# Mutating a minibinder against an acyl carrier protein

The target is an acyl carrier protein from Hyphomicrobiales, a member of a family that carries growing acyl chains between enzymes. Its site is mostly helical, comprising S36, F37, V40, R41, F44, V56, T57, Y60 and E61, with D35 in a loop.

Target sequence: MNVREAVEDAMRQVFPSFTGPVPNELSAADVPGWDSFAHVRLMFEIESRLGCEIDVTQTYEFQDVGELMTHLAGLKHG

Starting binder sequence: SRERKVQIYLDIPVDMAKALKKADEKEKKEIADYGKRLLKIIEKEEEFSNKDKEKIYNKFEEELGKKFPDVFKKYGLEEALKEARKSQ

The two are predicted to dock like this:
């Protein structure tokens, strides 16, 4: 499963009303219900799908999903 | 910044409490399991001082322990919080 697919699947799991693709510029402000606890849930769901360990604290610094996906891609290949 | 990250972790128990208000028993267990994982992450966070961690642990007690005592005890959050405090 590639990074974009994992993020999209995790988004649908955590945010049931979310139905769109995940553009790079998508942020928490664009998605109703993306509070601090929902963010933790999202990271754990992505972790499970990619089989990698995510530093959840660090992910709060990313401005959008594009930055998140770039970081996750580095974890898979590095 | 460290202060912003600490504030985010202070907000998490408040958001967990909101989720617990509308949760069925399966969801309550899931939320508690996430909470236990979070407490381990906070315990191991080297950027936070012991005082920062204690503030966060107190917030978990206030929002979850006091408001949802049955969930807090039944699904192992109380024990996880005690373990986290011991390592400080």

The 88-residue binder meets the site mainly through its first two helices. All structures are computed, and each change in binding reflects a model's assessment of the interface rather than a measurement. Every variant is built on and compared with the template, the best design so far, and all mutations are in the binder.

## D to E at position 15, Y to R at 34, R to W at 37

In helix 1, binder D15 lies against target D35 and F37 and hydrogen-bonds to the S36 backbone. In helix 2, Y34 touches target F37, R41 and F44 and hydrogen-bonds to target E45, while binder R37 rests on F44 and forms a salt bridge with E47.

The variant ranks far worse and is dropped. The model cannot place it reliably, so there are no new contacts to interpret.

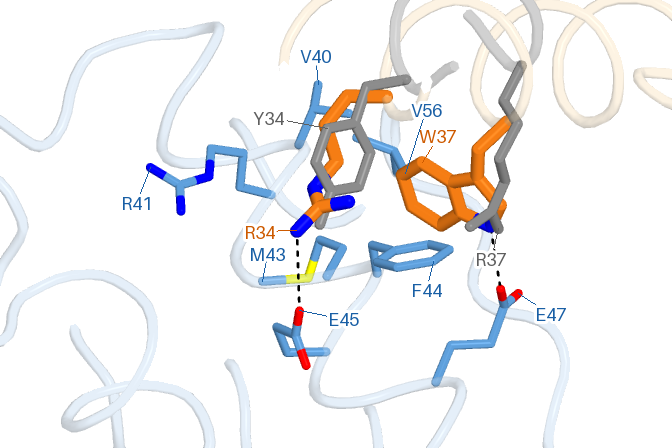
Y to R at 34 and R to W at 37 near target R41, F44, E45 and E47, with old side chains gray, new ones orange and target residues blue. The close-ups each come from a single predicted structure, whose polar contacts are dashed; the description keeps to bonds found in a majority of the models.

## K to Q at position 5, D to W at 11, I to T at 12, R to W at 37

Binder K5 touches target T57 and pairs with E61, D11 grazes S36, and I12 rests on S36 and F37. Binder R37 meets target F44 and E47.

The predicted effect is strongly negative, and the starting design remains the template. Again no dependable pose emerges. Giving up salt bridges and a hydrophobic side chain together could be responsible.

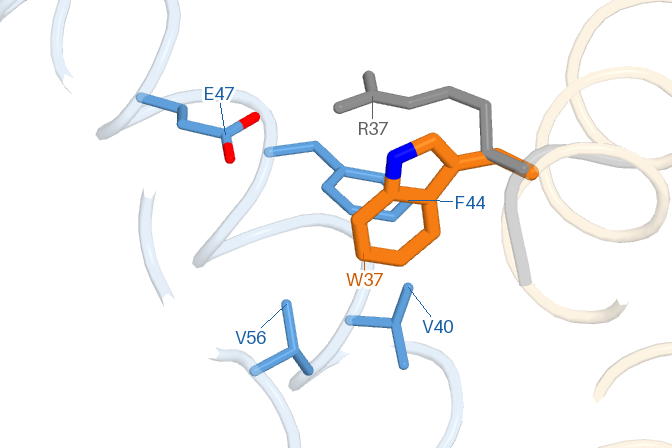
R to W at 37 near target F44 and E47, with the variant laid onto the template's pose.

## L to I at position 38

Binder L38, in helix 2, contacts target V40.

This variant is predicted to bind more tightly and becomes the template. I38 keeps V40 and also reaches target F37 and F44, while binder I41 gains V56. Isoleucine is leucine's size but branches closer to the backbone, a shape that probably fits this hydrophobic patch better.

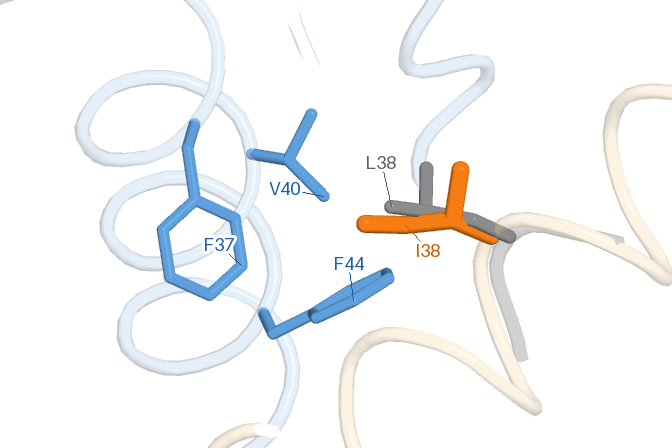
L to I at 38 with target F37, V40 and F44.

## I to S at position 12

Binder I12 lies against target S36 and F37.

Serine is predicted to be very damaging and is not kept. S12 hydrogen-bonds to target S36, as does binder D15, but its contact with F37 disappears and binder I38 loses F44. Hydrogen bonds, for which water competes, apparently cannot make up for isoleucine's packing.

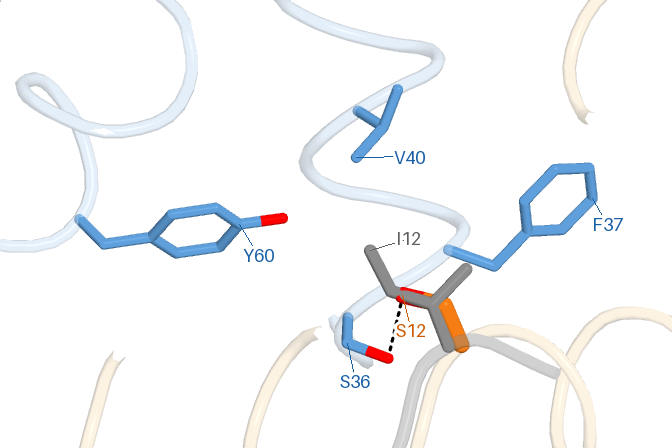
I to S at 12 with target S36, F37, V40 and Y60.

## D to N at position 11, I to L at 12, M to L at 16, Y to R at 34

Binder D11 brushes target S36, I12 touches S36 and F37, and M16 rests on F37. Binder Y34 spans target F37, R41, F44 and E45.

The result is a much poorer predicted binder, so the template stays. With no trustworthy pose, the cause is unclear, although three of the mutations alter neighbors of target F37.

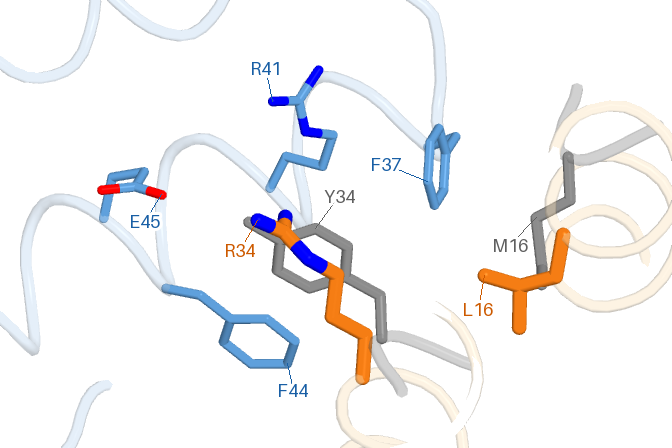
Y to R at 34 and M to L at 16 near target F37, R41, F44 and E45.

## R to S at position 4, M to F at 16, I to V at 41

Binder R4 only skims target Y60, M16 contacts F37, and binder I41 touches F44 and V56.

The variant ranks worse and is set aside. S4 makes no stable contact, and F16 stays on target F37 while binder I12 loses it. Binder V41 keeps F44 but not V56, suggesting that valine is too short here, though the other mutations may share the cost.

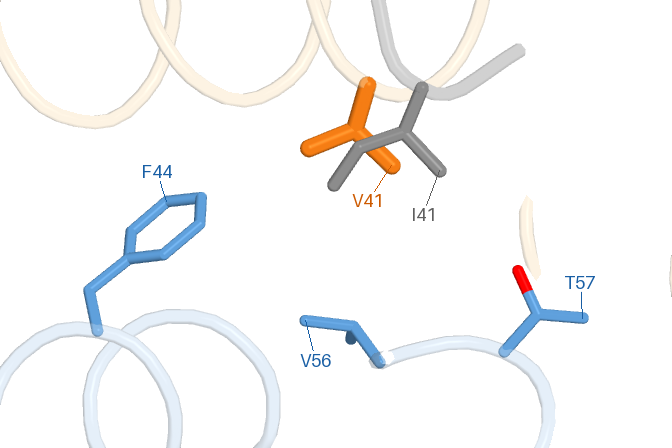
I to V at 41 with target F44, V56 and T57.

## I to L at position 8, I to V at 31, R to N at 37

Binder I8 leans on target Y60, I31 on F37, and binder R37 on F44 and E47.

This combination is predicted to bind more weakly and is discarded. L8 adds target S36 and T57, V31 keeps F37, and N37 keeps F44 without the salt bridge. Helix 1 trades contacts: binder I12 gains V40 but loses F37, K5 leaves E61, and Y9 loses its hydrogen bond to T57. These exchanges identify no clear cause.

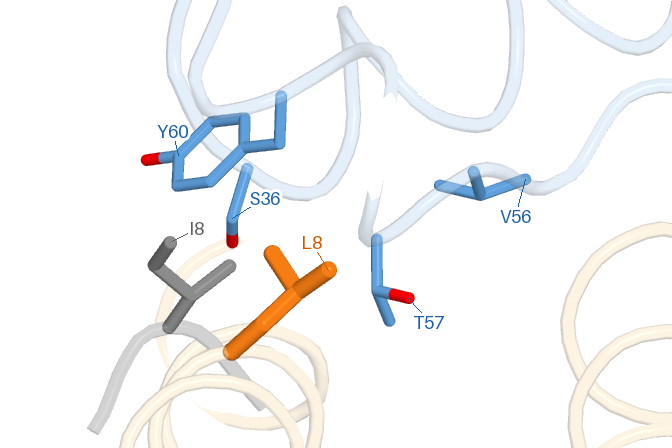
I to L at 8 with target S36, T57 and Y60.

## R to E at position 4, D to N at 15, Y to R at 34

Binder R4 grazes target Y60, D15 sits by the like-charged D35 and bonds to the S36 backbone, and Y34 meets target F37, R41, F44 and E45.

Predicted binding is much weaker, leaving the template unchanged. Binder E4 has no lasting contact, and N15 still touches target D35 and bonds to S36. Binder R34 keeps its packing but loses the bond to target E45 and brings positive charge beside R41. Repulsion would fit all three variants carrying R34, though none isolates it.

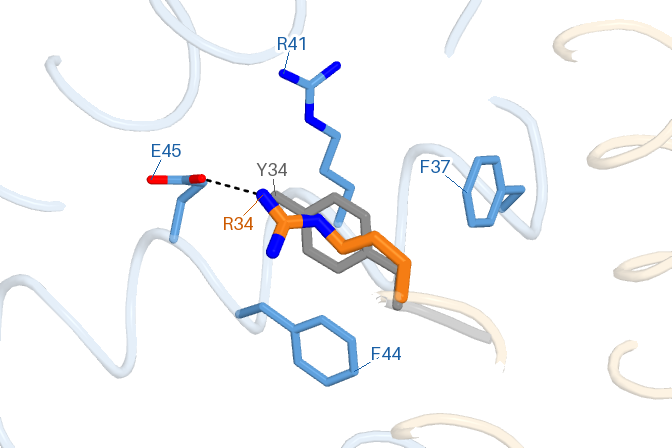
Y to R at 34 with target F37, R41, F44 and E45.

## A to I at position 19

Binder A19, in helix 1, touches target F37.

Isoleucine is predicted to be tolerated, with no real gain, and is not adopted. I19 still touches F37, and binder D15 adds a hydrogen bond to that residue's backbone. There seems to be room here, but little reward for filling it.

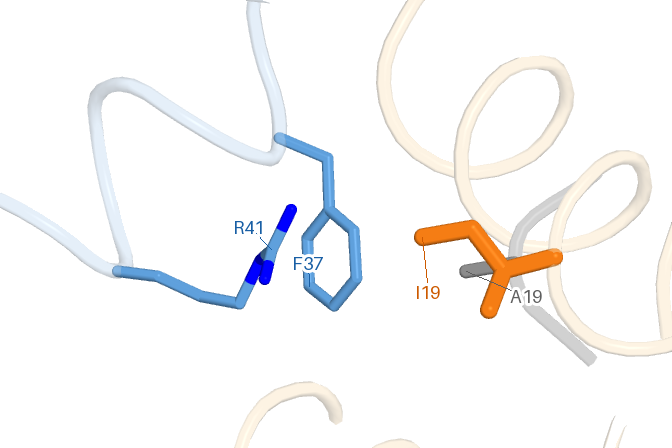
A to I at 19 with target F37 and R41.

## E to S at position 30, Y to D at 34, I to L at 41

In helix 2, binder E30 has no regular target partner. Y34 contacts target F37, R41, F44 and E45, and binder I41 touches F44 and V56.

Together these mutations are predicted to be advantageous, and all enter the template. Binder S30 hydrogen-bonds to target R41, and D34 forms a salt bridge with it while still touching F37 and F44. Binder L41 retains F44 and V56. Giving the target's arginine polar partners is a likely explanation, but the contributions cannot be separated.

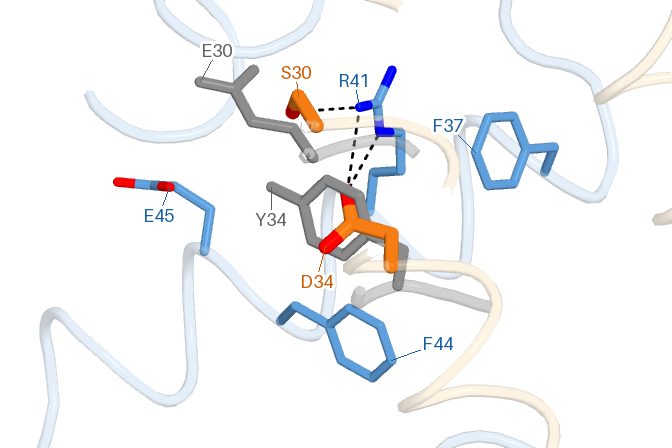
Y to D at 34 and E to S at 30 with target F37, R41 and F44.

## K to E at position 5, I to L at 38, L to F at 41

Binder K5 touches target T57 and E61, I38 covers F37, V40 and F44, and L41 meets F44 and V56.

The variant ranks about the same, so the template holds. Binder E5 keeps T57 but sits near the like-charged E61, L38 loses F37, and F41 trades F44 for target D55. Binder Y9 gains a hydrogen bond to the T57 backbone. Since isoleucine at 38 was favored earlier, gains and losses may be cancelling.

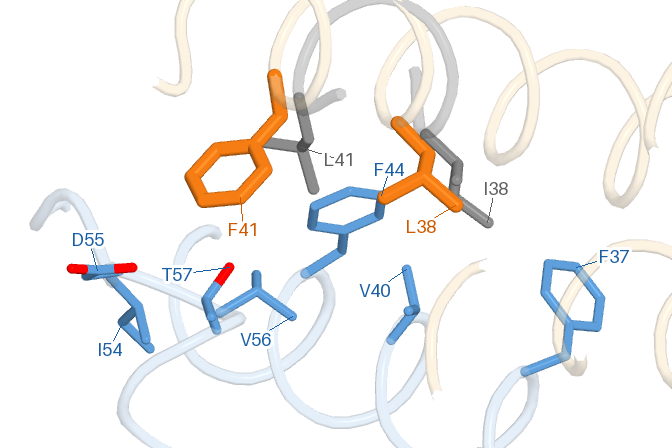
L to F at 41 and I to L at 38 with target F37, V40, F44, D55 and V56.

## R to K at position 37

Binder R37 rests on target F44 and pairs with E47.

The predicted effect is neutral, and the template keeps arginine. K37 stays on F44 but loses the salt bridge, while binder K5 forms one with target E61 and A19 touches F37. The link to E47 therefore looks dispensable, or at least easily offset.

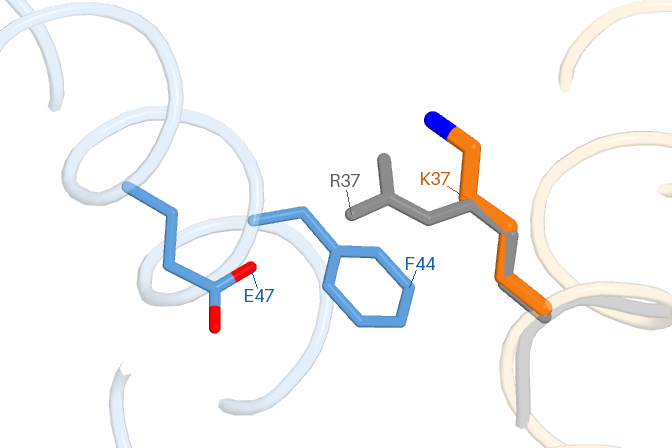
R to K at 37 with target F44 and E47.

## D to N at position 24, D to Y at 34, L to I at 41

Binder D24 lies in a loop without steady target contact. D34 touches target F37 and F44 and pairs with R41, and binder L41 contacts F44 and V56.

This variant ranks far worse and is not carried forward. It has no reliable pose. Losing the salt bridge may matter, but an earlier template also had tyrosine at 34 and isoleucine at 41, so the size of the drop is unexplained.

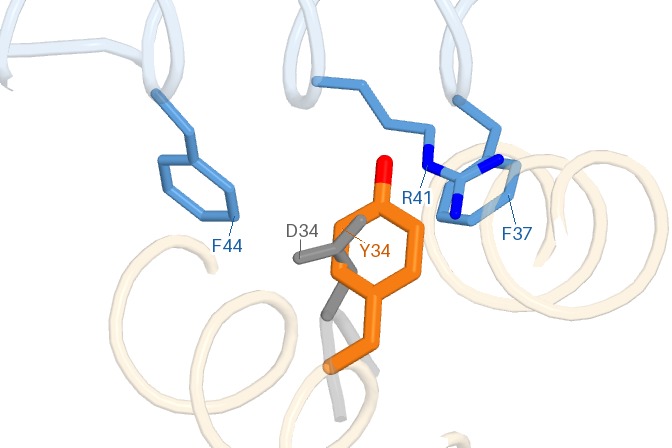
D to Y at 34 near target F37, R41 and F44, with the variant laid onto the template's pose.

## L to G at position 10, P to A at 13, R to K at 37, E to K at 46

Binder L10 and P13, in helix 1, and E46, in a loop, make no consistent target contact. Binder R37 meets target F44 and E47.

The variant is a better predicted binder and becomes the template. G10, A13 and K46 remain off the interface, and K37 touches just F44. Binder I8 gains target T57, A19 gains F37, I12 exchanges F37 for V40, and Y9 loses its hydrogen bond to T57. Lysine at 37 was neutral alone, so the benefit may be indirect. Proline disrupts helical hydrogen bonding, and removing it could reseat helix 1, but no variant tests that separately.

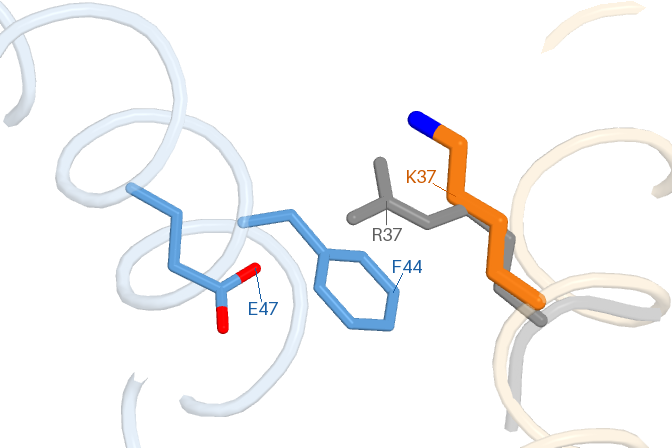
R to K at 37 with target F44 and E47.

## I to Q at position 8, I to L at 12, M to L at 16, S to E at 30

Binder I8 contacts target T57 and Y60, I12 touches S36 and V40, M16 rests on F37, and S30 hydrogen-bonds to R41.

A large loss of binding is predicted, and the template stands. Binder Q8 keeps Y60 and bonds to S36 but leaves T57, while L12 and L16 both touch F37. E30 hardly reaches target R41, despite its opposite charge. Binder D15 and I38 lose F37, and D34 loses F44. Poorer coverage of these rings may outweigh the polar links that binder K5 and Y9 regain.

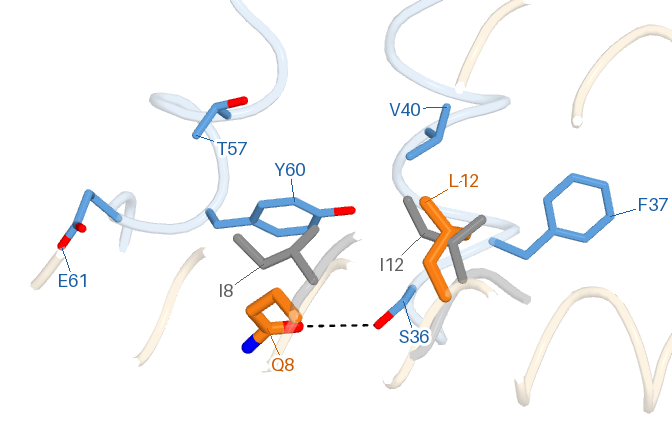
I to L at 12 and I to Q at 8 with target S36, F37, V40, T57 and Y60.

## A to S at position 19

Binder A19 sits against target F37.

Predicted binding is essentially unchanged, and alanine stays. S19 keeps the same contact. As with isoleucine, this suggests a position that is fairly indifferent to size and polarity.

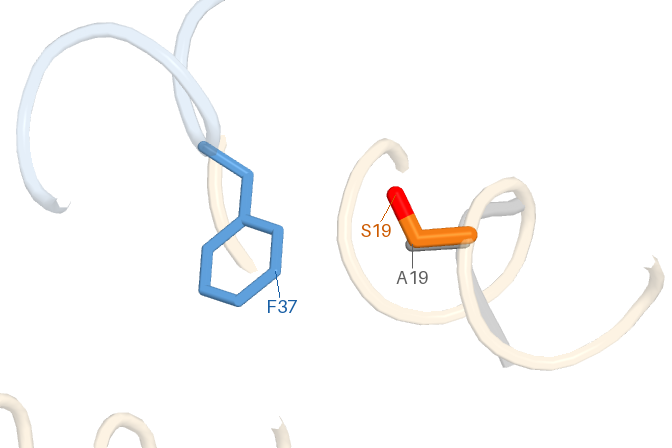
A to S at 19 with target F37.

## What this target wants from a binder

The best design adds G10, A13, S30, D34, K37, I38, L41 and K46 to the starting binder. It ranks far better than the start, with a confidently predicted interface.

Final binder sequence: SRERKVQIYGDIAVDMAKALKKADEKEKKSIADDGKKILKLIEKEKEFSNKDKEKIYNKFEEELGKKFPDVFKKYGLEEALKEARKSQ

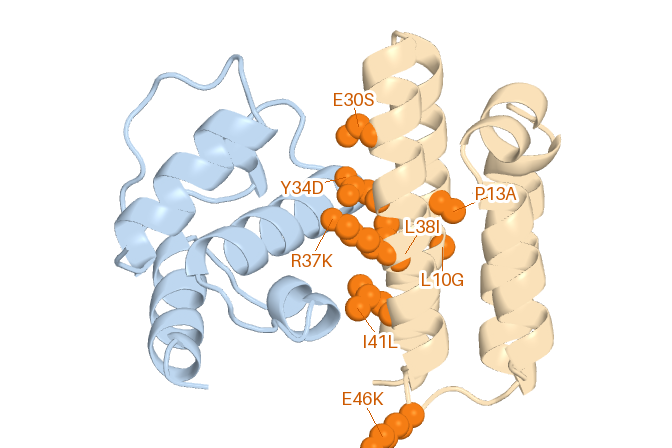
The final complex, with the target pale blue, the binder pale orange and side chains that differ from the start as orange spheres.

The predictions favor hydrophobic side chains over target F37, V40, F44 and V56. The clearest evidence comes from single mutations, in which isoleucine outranks serine at binder position 12 and leucine at 38. Binder M16 and I31 help cover F37, L41 bridges F44 and V56, and I8 meets T57 and Y60, though these positions were only changed in combinations.

Target R41 appears to suit polar partners, with binder D34 supplying a salt bridge and S30 a hydrogen bond. Binder D15 bonds to the target S36 backbone, and R4 ends up paired with E61. Position 19 accepts alanine, serine or isoleucine, and 37 accepts arginine or lysine.

The predictions argue against serine at binder position 12, and every other replacement there also occurs in a far poorer predicted binder. More tentatively, they disfavor arginine at 34 beside target R41, tryptophan at 37, and shortening position 41 to valine.